Designing an antibody Fv against a Leucobacter tail assembly chaperone

The surface this Fv covers on the Leucobacter tail assembly chaperone is mostly helical, with a neighbouring turn between strands, and mixes hydrophobic side chains with glutamates and lysines. All structures and binding effects described here are computed rather than measured.

Target sequence: MTETTRTKSAKKPADHKPANTATVKVKYAGAEFEVPVGAASSARLLRLLEKNAIAAAIERLIGDDGYDRLLDAIEDGFGTDDMEKVAEFLGKALEAAGAKN

Starting Fv: VH: EVQLVESGGGVVQPGGSLRLSCAASGFIFIVTNMHWVRQAPGKGLEWVSVIKWFENKKYYADSVKGRFSISRDDSKNSLYLQMNSLRTEDTALYYCAKVDYYQPEDSPYLTSYLGVWGQGTTVTVSS VL: QSVLTQPPSASGTPGQRVTISCSGSSSKIERIGINWYQQLPGTAPKLLIYSNNERASGVPDRFSGSKSGTSASLAISGLQSEDEADYYCAADENGRSVVFGGGTKLTVL

Predicted starting complex, target first:
Amino acid sequence: MTETTRTKSAKKPADHKPANTATVKVKYAGAEFEVPVGAASSARLLRLLEKNAIAAAIERLIGDDGYDRLLDAIEDGFGTDDMEKVAEFLGKALEAAGAKN
Amino acid sequence: EVQLVESGGGVVQPGGSLRLSCAASGFIFIVTNMHWVRQAPGKGLEWVSVIKWFENKKYYADSVKGRFSISRDDSKNSLYLQMNSLRTEDTALYYCAKVDYYQPEDSPYLTSYLGVWGQGTTVTVSS
Amino acid sequence: QSVLTQPPSASGTPGQRVTISCSGSSSKIERIGINWYQQLPGTAPKLLIYSNNERASGVPDRFSGSKSGTSASLAISGLQSEDEADYYCAADENGRSVVFGGGTKLTVL
Repeated sequence: MTETTRTKSAKKPADHKPANTATVKVKYAGAEFEVPVGAASSARLLRLLEKNAIAAAIERLIGDDGYDRLLDAIEDGFGTDDMEKVAEFLGKALEAAGAKN
Repeated sequence: EVQLVESGGGVVQPGGSLRLSCAASGFIFIVTNMHWVRQAPGKGLEWVSVIKWFENKKYYADSVKGRFSISRDDSKNSLYLQMNSLRTEDTALYYCAKVDYYQPEDSPYLTSYLGVWGQGTTVTVSS
Repeated sequence: QSVLTQPPSASGTPGQRVTISCSGSSSKIERIGINWYQQLPGTAPKLLIYSNNERASGVPDRFSGSKSGTSASLAISGLQSEDEADYYCAADENGRSVVFGGGTKLTVL
């Protein structure tokens, strides 16, 4: 008997079965990332942002592999992995995720 | 919907001070860069200041540097402009504006633009 | 410190095509997306074009933008009386400032 949850974090496979989570594509630094629609309404994400937990917020949005890809794209495009670029991505990603709701 | 509402304008004498406010709603303010832009009567748009959410970095036009101070309160979704040592040349309609982004296909650089503007609050500095 | 230069005025009659130029003083403008803002009389500016040639939501396709080198252009085809407004080009310089052109007052005759 599966639980009744309809949305699932990629980090909790036992949480529920495949809640289809629509995504929006976000381009940054010549790469493309899938960000969950409705991420901008997440209370857990807001708490991370209030704590200035930028890495955790990005990992919540695009996963650990997504974050590594983001850093690689930033280095390829700008020559260094600059946290200001990471922050810029975060702002853009959340804008895009909110615009689709 | 995204909304920006400015307040705090008024009439002051030269040398006086005013504090403008911009109430924001409809977006995640805490990760958003915000600008002040002004327009003197009958004149064009003049950029005044920006506050970036990352590390709260602040930048000012030369015409206001040392006299104006931009700030934000993320718990209240509010942007502020403290204006000191006001001059008649500061008479203008003051807008707050929200930064939005676009990623061109052929460049790693984002285009940044002022996607949403408030209606403005009027500051008149006269003797 | 880039400068964006626009003609102070432009005019046309209904149905015509009008262009408004925006010339950048610095080669840095070649890599920066040029934005255009429309300001109708008595109203706040609103976004019209971003990233040289992208229309903002709700903007009719008779508005178009282009850029070549350090020069950008706003074109309005099928000119209508409600297009009478001030038009500003702008560039965001590294998130540290915004440069506005001086503005162009468009009159529809």

HC and LC denote the binder's heavy and light chains, each numbered sequentially. The starting design, whose contacts come from the HC loops, is the first lead.

What does HC I28D/K98R/Y101A do? The predicted effect is strongly negative. In the current lead, HC I28 rests on target A40 and L94, HC K98 pairs with target E95, and HC Y101 lies against target E88 and K92. The variant cannot be placed reliably. Lost hydrophobic packing is a plausible cause, but no single change can be blamed.

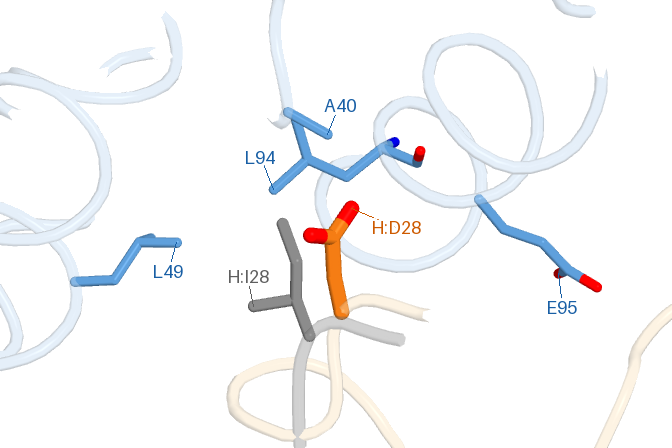
HC I28D near target A40, L49, L94 and E95, with the old side chain gray, the new one orange and target residues blue. Dashes in these pictures mark polar contacts in a single prediction; only those that persist from model to model count as bonds in the text.

How does HC P108V fare? It ranks higher and becomes the current lead. Both side chains at this CDR-H3 position meet target A29, G77 and F78, so the contacts alone do not explain the gain.

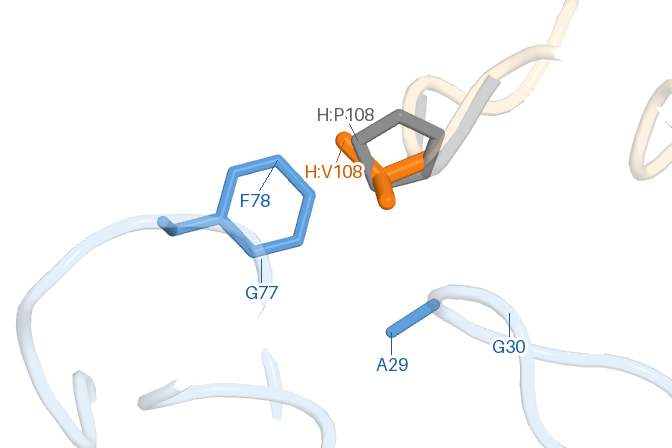
HC P108V beside target A29, G77 and F78.

What comes of HC L110Q? It underperforms in silico and is dropped. The CDR-H3 leucine packs against target Y28, E88 and K92. Glutamine keeps the Y28 contact and hydrogen-bonds to the charged pair, while HC D100 loses its packing against target E95. Here the new bonds apparently do not repay the lost packing.

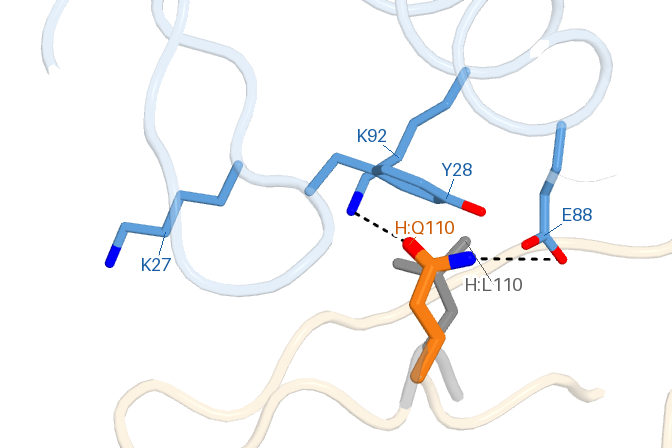
HC L110Q among target Y28, E88 and K92.

What about HC I28L/E105L/L110T? This variant ranks lower. HC L28 keeps target L94 but loses A40, HC L105 replaces a salt bridge to target K27 with simple packing, and the short HC T110 only grazes target Y28 and E88. Any of these losses could matter.

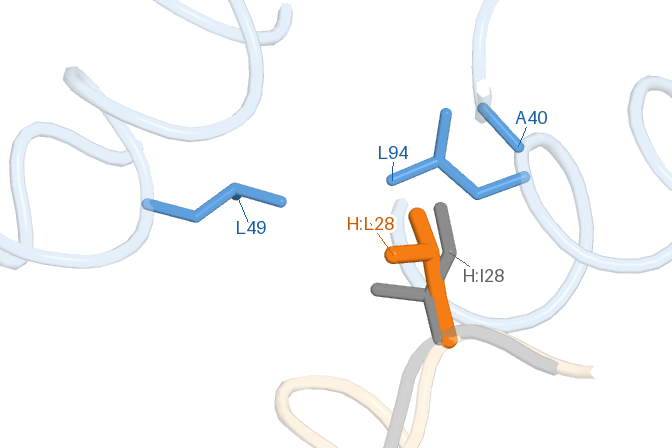
HC I28L with target A40, L49 and L94.

How does HC I28L/D100L/L110H compare? It is predicted to be deleterious. HC L28 now reaches both target A40 and L94, and HC L100 touches target E95 without aspartate's like charge. However, HC H110 finds no stable partner, and packing is lost between HC Q103 and target K27 and between HC V108 and target A29. A looser CDR-H3 may outweigh any electrostatic relief.

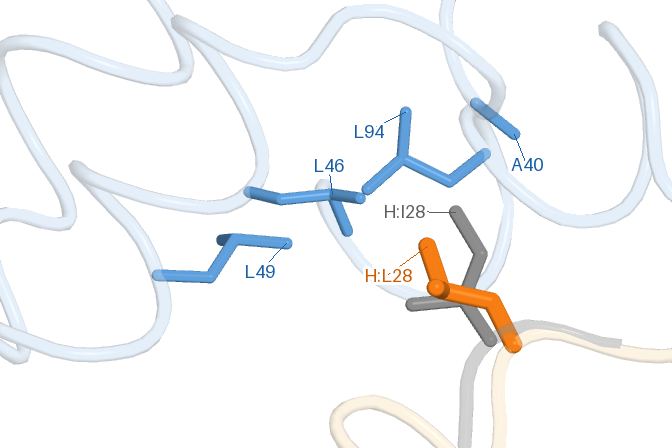
HC I28L near target A40, L46, L49 and L94.

What happens with HC K52R/Y101H/V108P? The variant ranks far lower. HC R52 preserves the CDR-H2 salt bridge to target E84, but HC H101 gives up tyrosine's contacts with target E88 and K92. HC P108 misses target F78, and HC D100 no longer packs against target E95. Thinner CDR-H3 packing is a likely contributor.

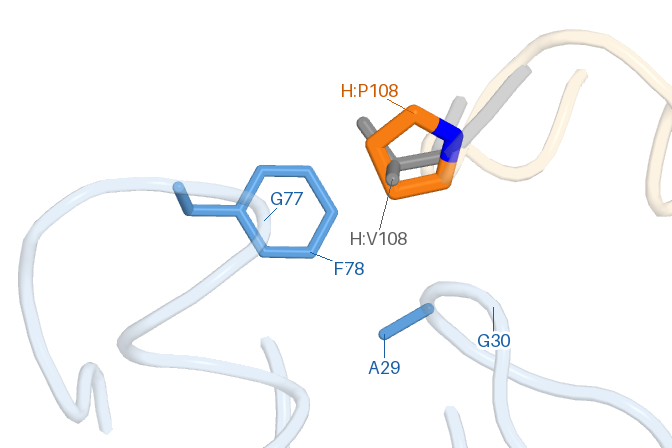
HC V108P next to target A29, G77 and F78.

What is the effect of HC V108S? It is predicted to be strongly deleterious. Serine scarcely reaches target A29, G77 and F78, where valine sits closely, and HC D100 again loses packing against target E95. A small polar side chain seems poorly matched to this nonpolar patch.

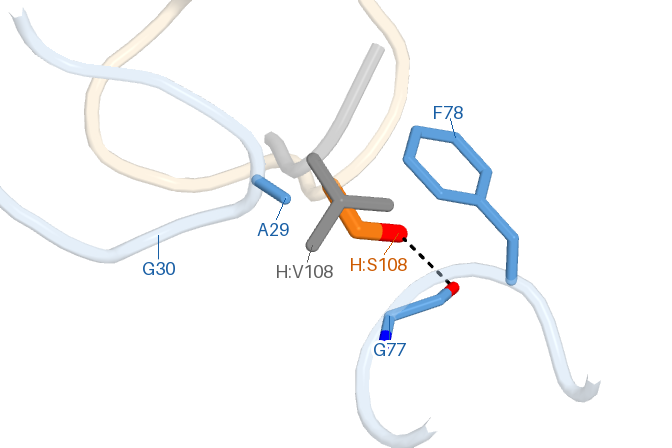
HC V108S with target A29, G77 and F78.

Where does HC F54R rank? Far lower than the current lead. The CDR-H2 phenylalanine lies on target M83, E84 and A87, and with arginine no dependable binding arrangement emerges. Although target E84 offers an opposite charge, the site appears to favor a hydrophobic ring.

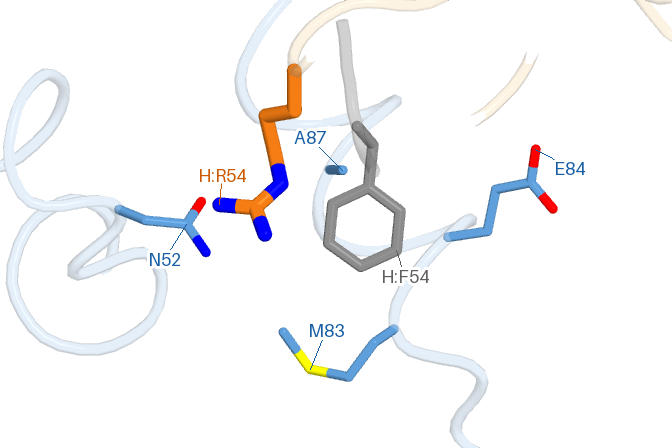
HC F54R, laid onto the earlier design's pose, near target M83, E84 and A87.

What does HC S112Y do? It outperforms the current lead in silico and is carried forward. Serine at this CDR-H3 position has no lasting target contact, whereas tyrosine both packs against target E88 and hydrogen-bonds to it. The longer reach probably explains the gain.

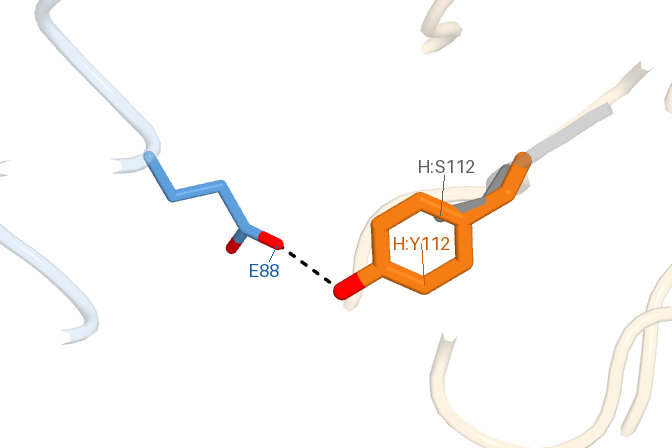
HC S112Y beside target E88.

How does HC W53H/F54Y/Y101N perform? Its predicted effect is strongly negative. HC W53 spans target I54, A87 and L90, while histidine keeps only A87, adding a hydrogen bond to its backbone. HC Y54 retains phenylalanine's contacts, and HC N101 just brushes target K92, which tyrosine covers. The smaller side chains at HC 53 and 101 are the likelier causes, though neither is isolated.

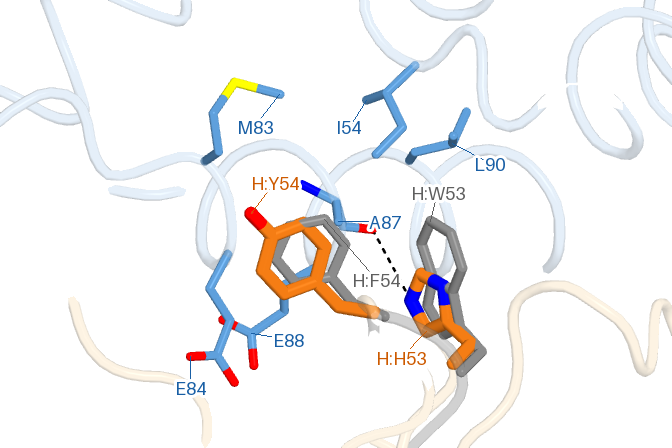
HC W53H/F54Y among target I54, M83, E84, A87 and L90.

And HC Y101F? It is predicted to be neutral and is not adopted. Without the hydroxyl, the ring still meets target K92 and adds E95. Elsewhere, HC Q103 loses its target K27 contact and A29 backbone bond, and HC E105 loses its salt bridge to target K27. Gains and losses may cancel.

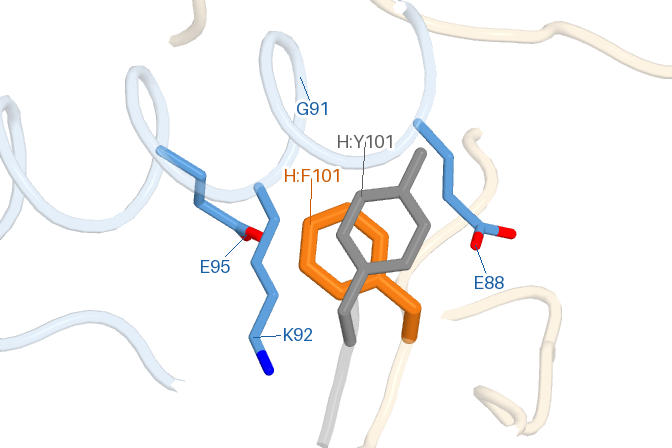
HC Y101F near target E88, K92 and E95.

What if HC V108P is made alone? It ranks about the same, so valine stays. Proline contacts target A29, G77 and F78 just as valine does. Valine's earlier advantage does not show with HC Y112 present, and the contacts do not reveal why.

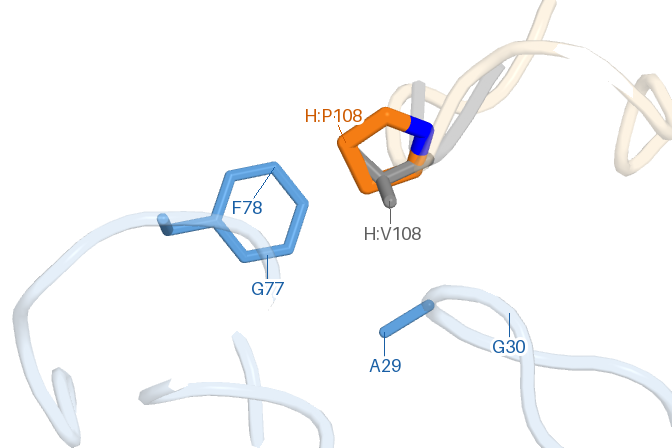
HC V108P beside target A29, G30, G77 and F78.

What comes of HC D100S/Y101M/L110Q? It is predicted to be beneficial and becomes the current lead. HC S100 replaces a like-charge encounter with a hydrogen bond to target E95, and HC M101 packs against target E88 as well as K92. HC Q110 gives up target E88, keeps Y28 and K92, and hydrogen-bonds to K92 and the K27 backbone. HC Q103 gains bonds to the target backbone at Y28 and G30, although the HC E105 salt bridge and the HC V108 contact with target G77 disappear. Since HC L110Q alone underperforms in an earlier lead, either its value depends on its neighbours or the other changes outweigh its cost.

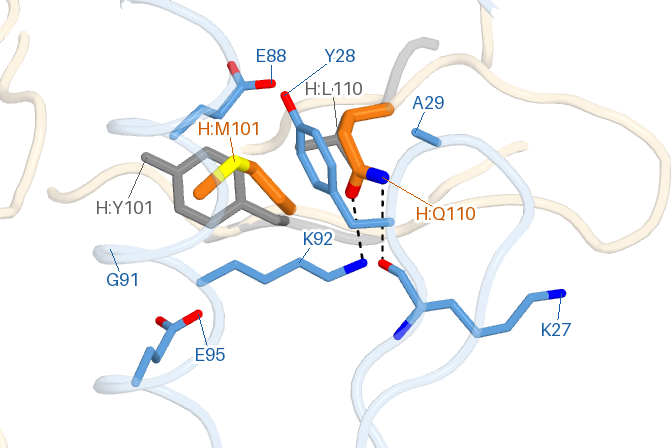
HC Y101M/L110Q among target K27, Y28, E88 and K92.

How does HC I30M/W53R/Y112I fare? It underperforms in silico by a wide margin. In the current lead, HC I30 meets target L49 and E50, HC W53 covers target I54 and A87, and HC Y112 bonds to target E88. The variant has no trustworthy docked position. Charge on a hydrophobic patch and the missing tyrosine hydroxyl could both contribute.

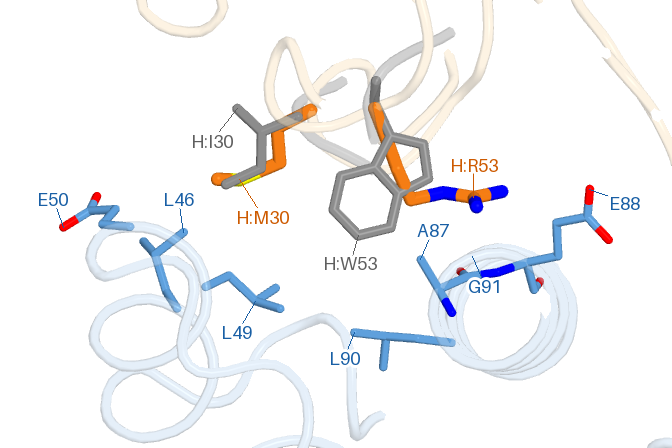
HC I30M/W53R near target L49, E50, A87 and L90.

What is the effect of HC Y102N? The prediction is neutral, and the current lead stands. Both side chains only skim target K92, suggesting that this CDR-H3 position contributes little.

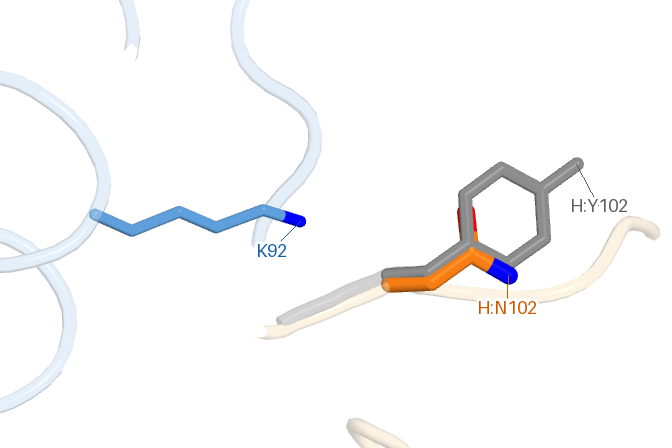
HC Y102N beside target K92.

What happens with HC Y102Q/Q103R/V108I? It ranks far lower. HC Q102 remains marginal to target K92, and HC I108 keeps target A29 and F78 while adding G77. HC R103 still lies against target K27 and Y28, but loses glutamine's backbone bonds to target Y28, A29 and G30 and brings positive charge near K27. That makes it the main suspect, though it is not tested alone.

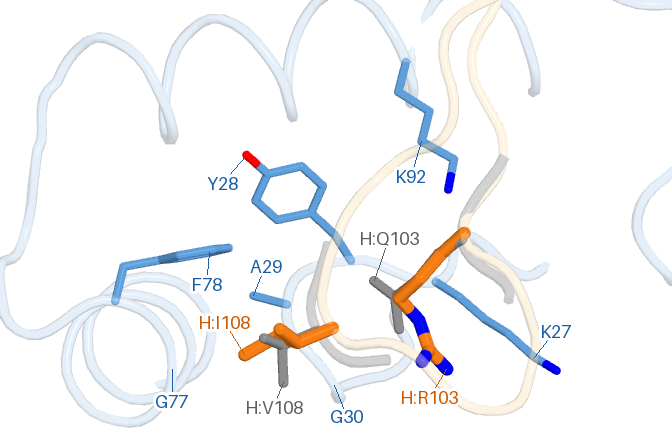
HC Q103R/V108I among target K27, Y28, A29, G30 and F78.

Which design is best overall? The one carrying HC D100S/Y101M/P108V/L110Q/S112Y, with LC unchanged, which ranks far higher than the start.

Final Fv: VH: EVQLVESGGGVVQPGGSLRLSCAASGFIFIVTNMHWVRQAPGKGLEWVSVIKWFENKKYYADSVKGRFSISRDDSKNSLYLQMNSLRTEDTALYYCAKVSMYQPEDSVYQTYYLGVWGQGTTVTVSS VL: QSVLTQPPSASGTPGQRVTISCSGSSSKIERIGINWYQQLPGTAPKLLIYSNNERASGVPDRFSGSKSGTSASLAISGLQSEDEADYYCAADENGRSVVFGGGTKLTVL

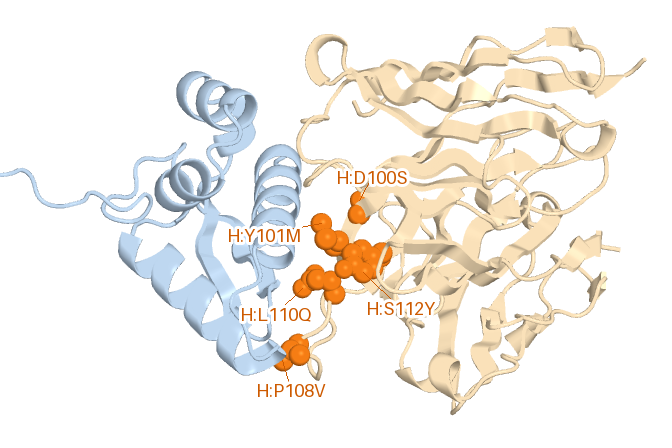
The whole final complex, with the target pale blue, the binder pale orange and side chains that differ from the start as orange spheres.

What does this target want from a binder? The predictions favor hydrophobic cover for its helices: aliphatic HC I28, I30 and V31 around target A40, L49 and L94, and aromatic HC W53 and F54 over target I54, M83 and A87. Target F78 is met by HC Y109 and a nonpolar residue at HC 108, either valine or, in some settings, proline.

They also favor partners for the target's glutamates: HC K52 and K57 for E84, HC Y112 for E88, and HC K98 and uncharged S100 for E95. HC Q103 hydrogen-bonds to the target's turn, HC 101 suits a sizeable hydrophobic side chain along target K92, and HC Q110 is supported only alongside HC S100, M101 and Y112.

The predictions argue most directly against arginine at HC 54 and serine at HC 108. Combined variants also caution against charge at HC 28, 53 or 103, and against small or polar replacements at HC 101.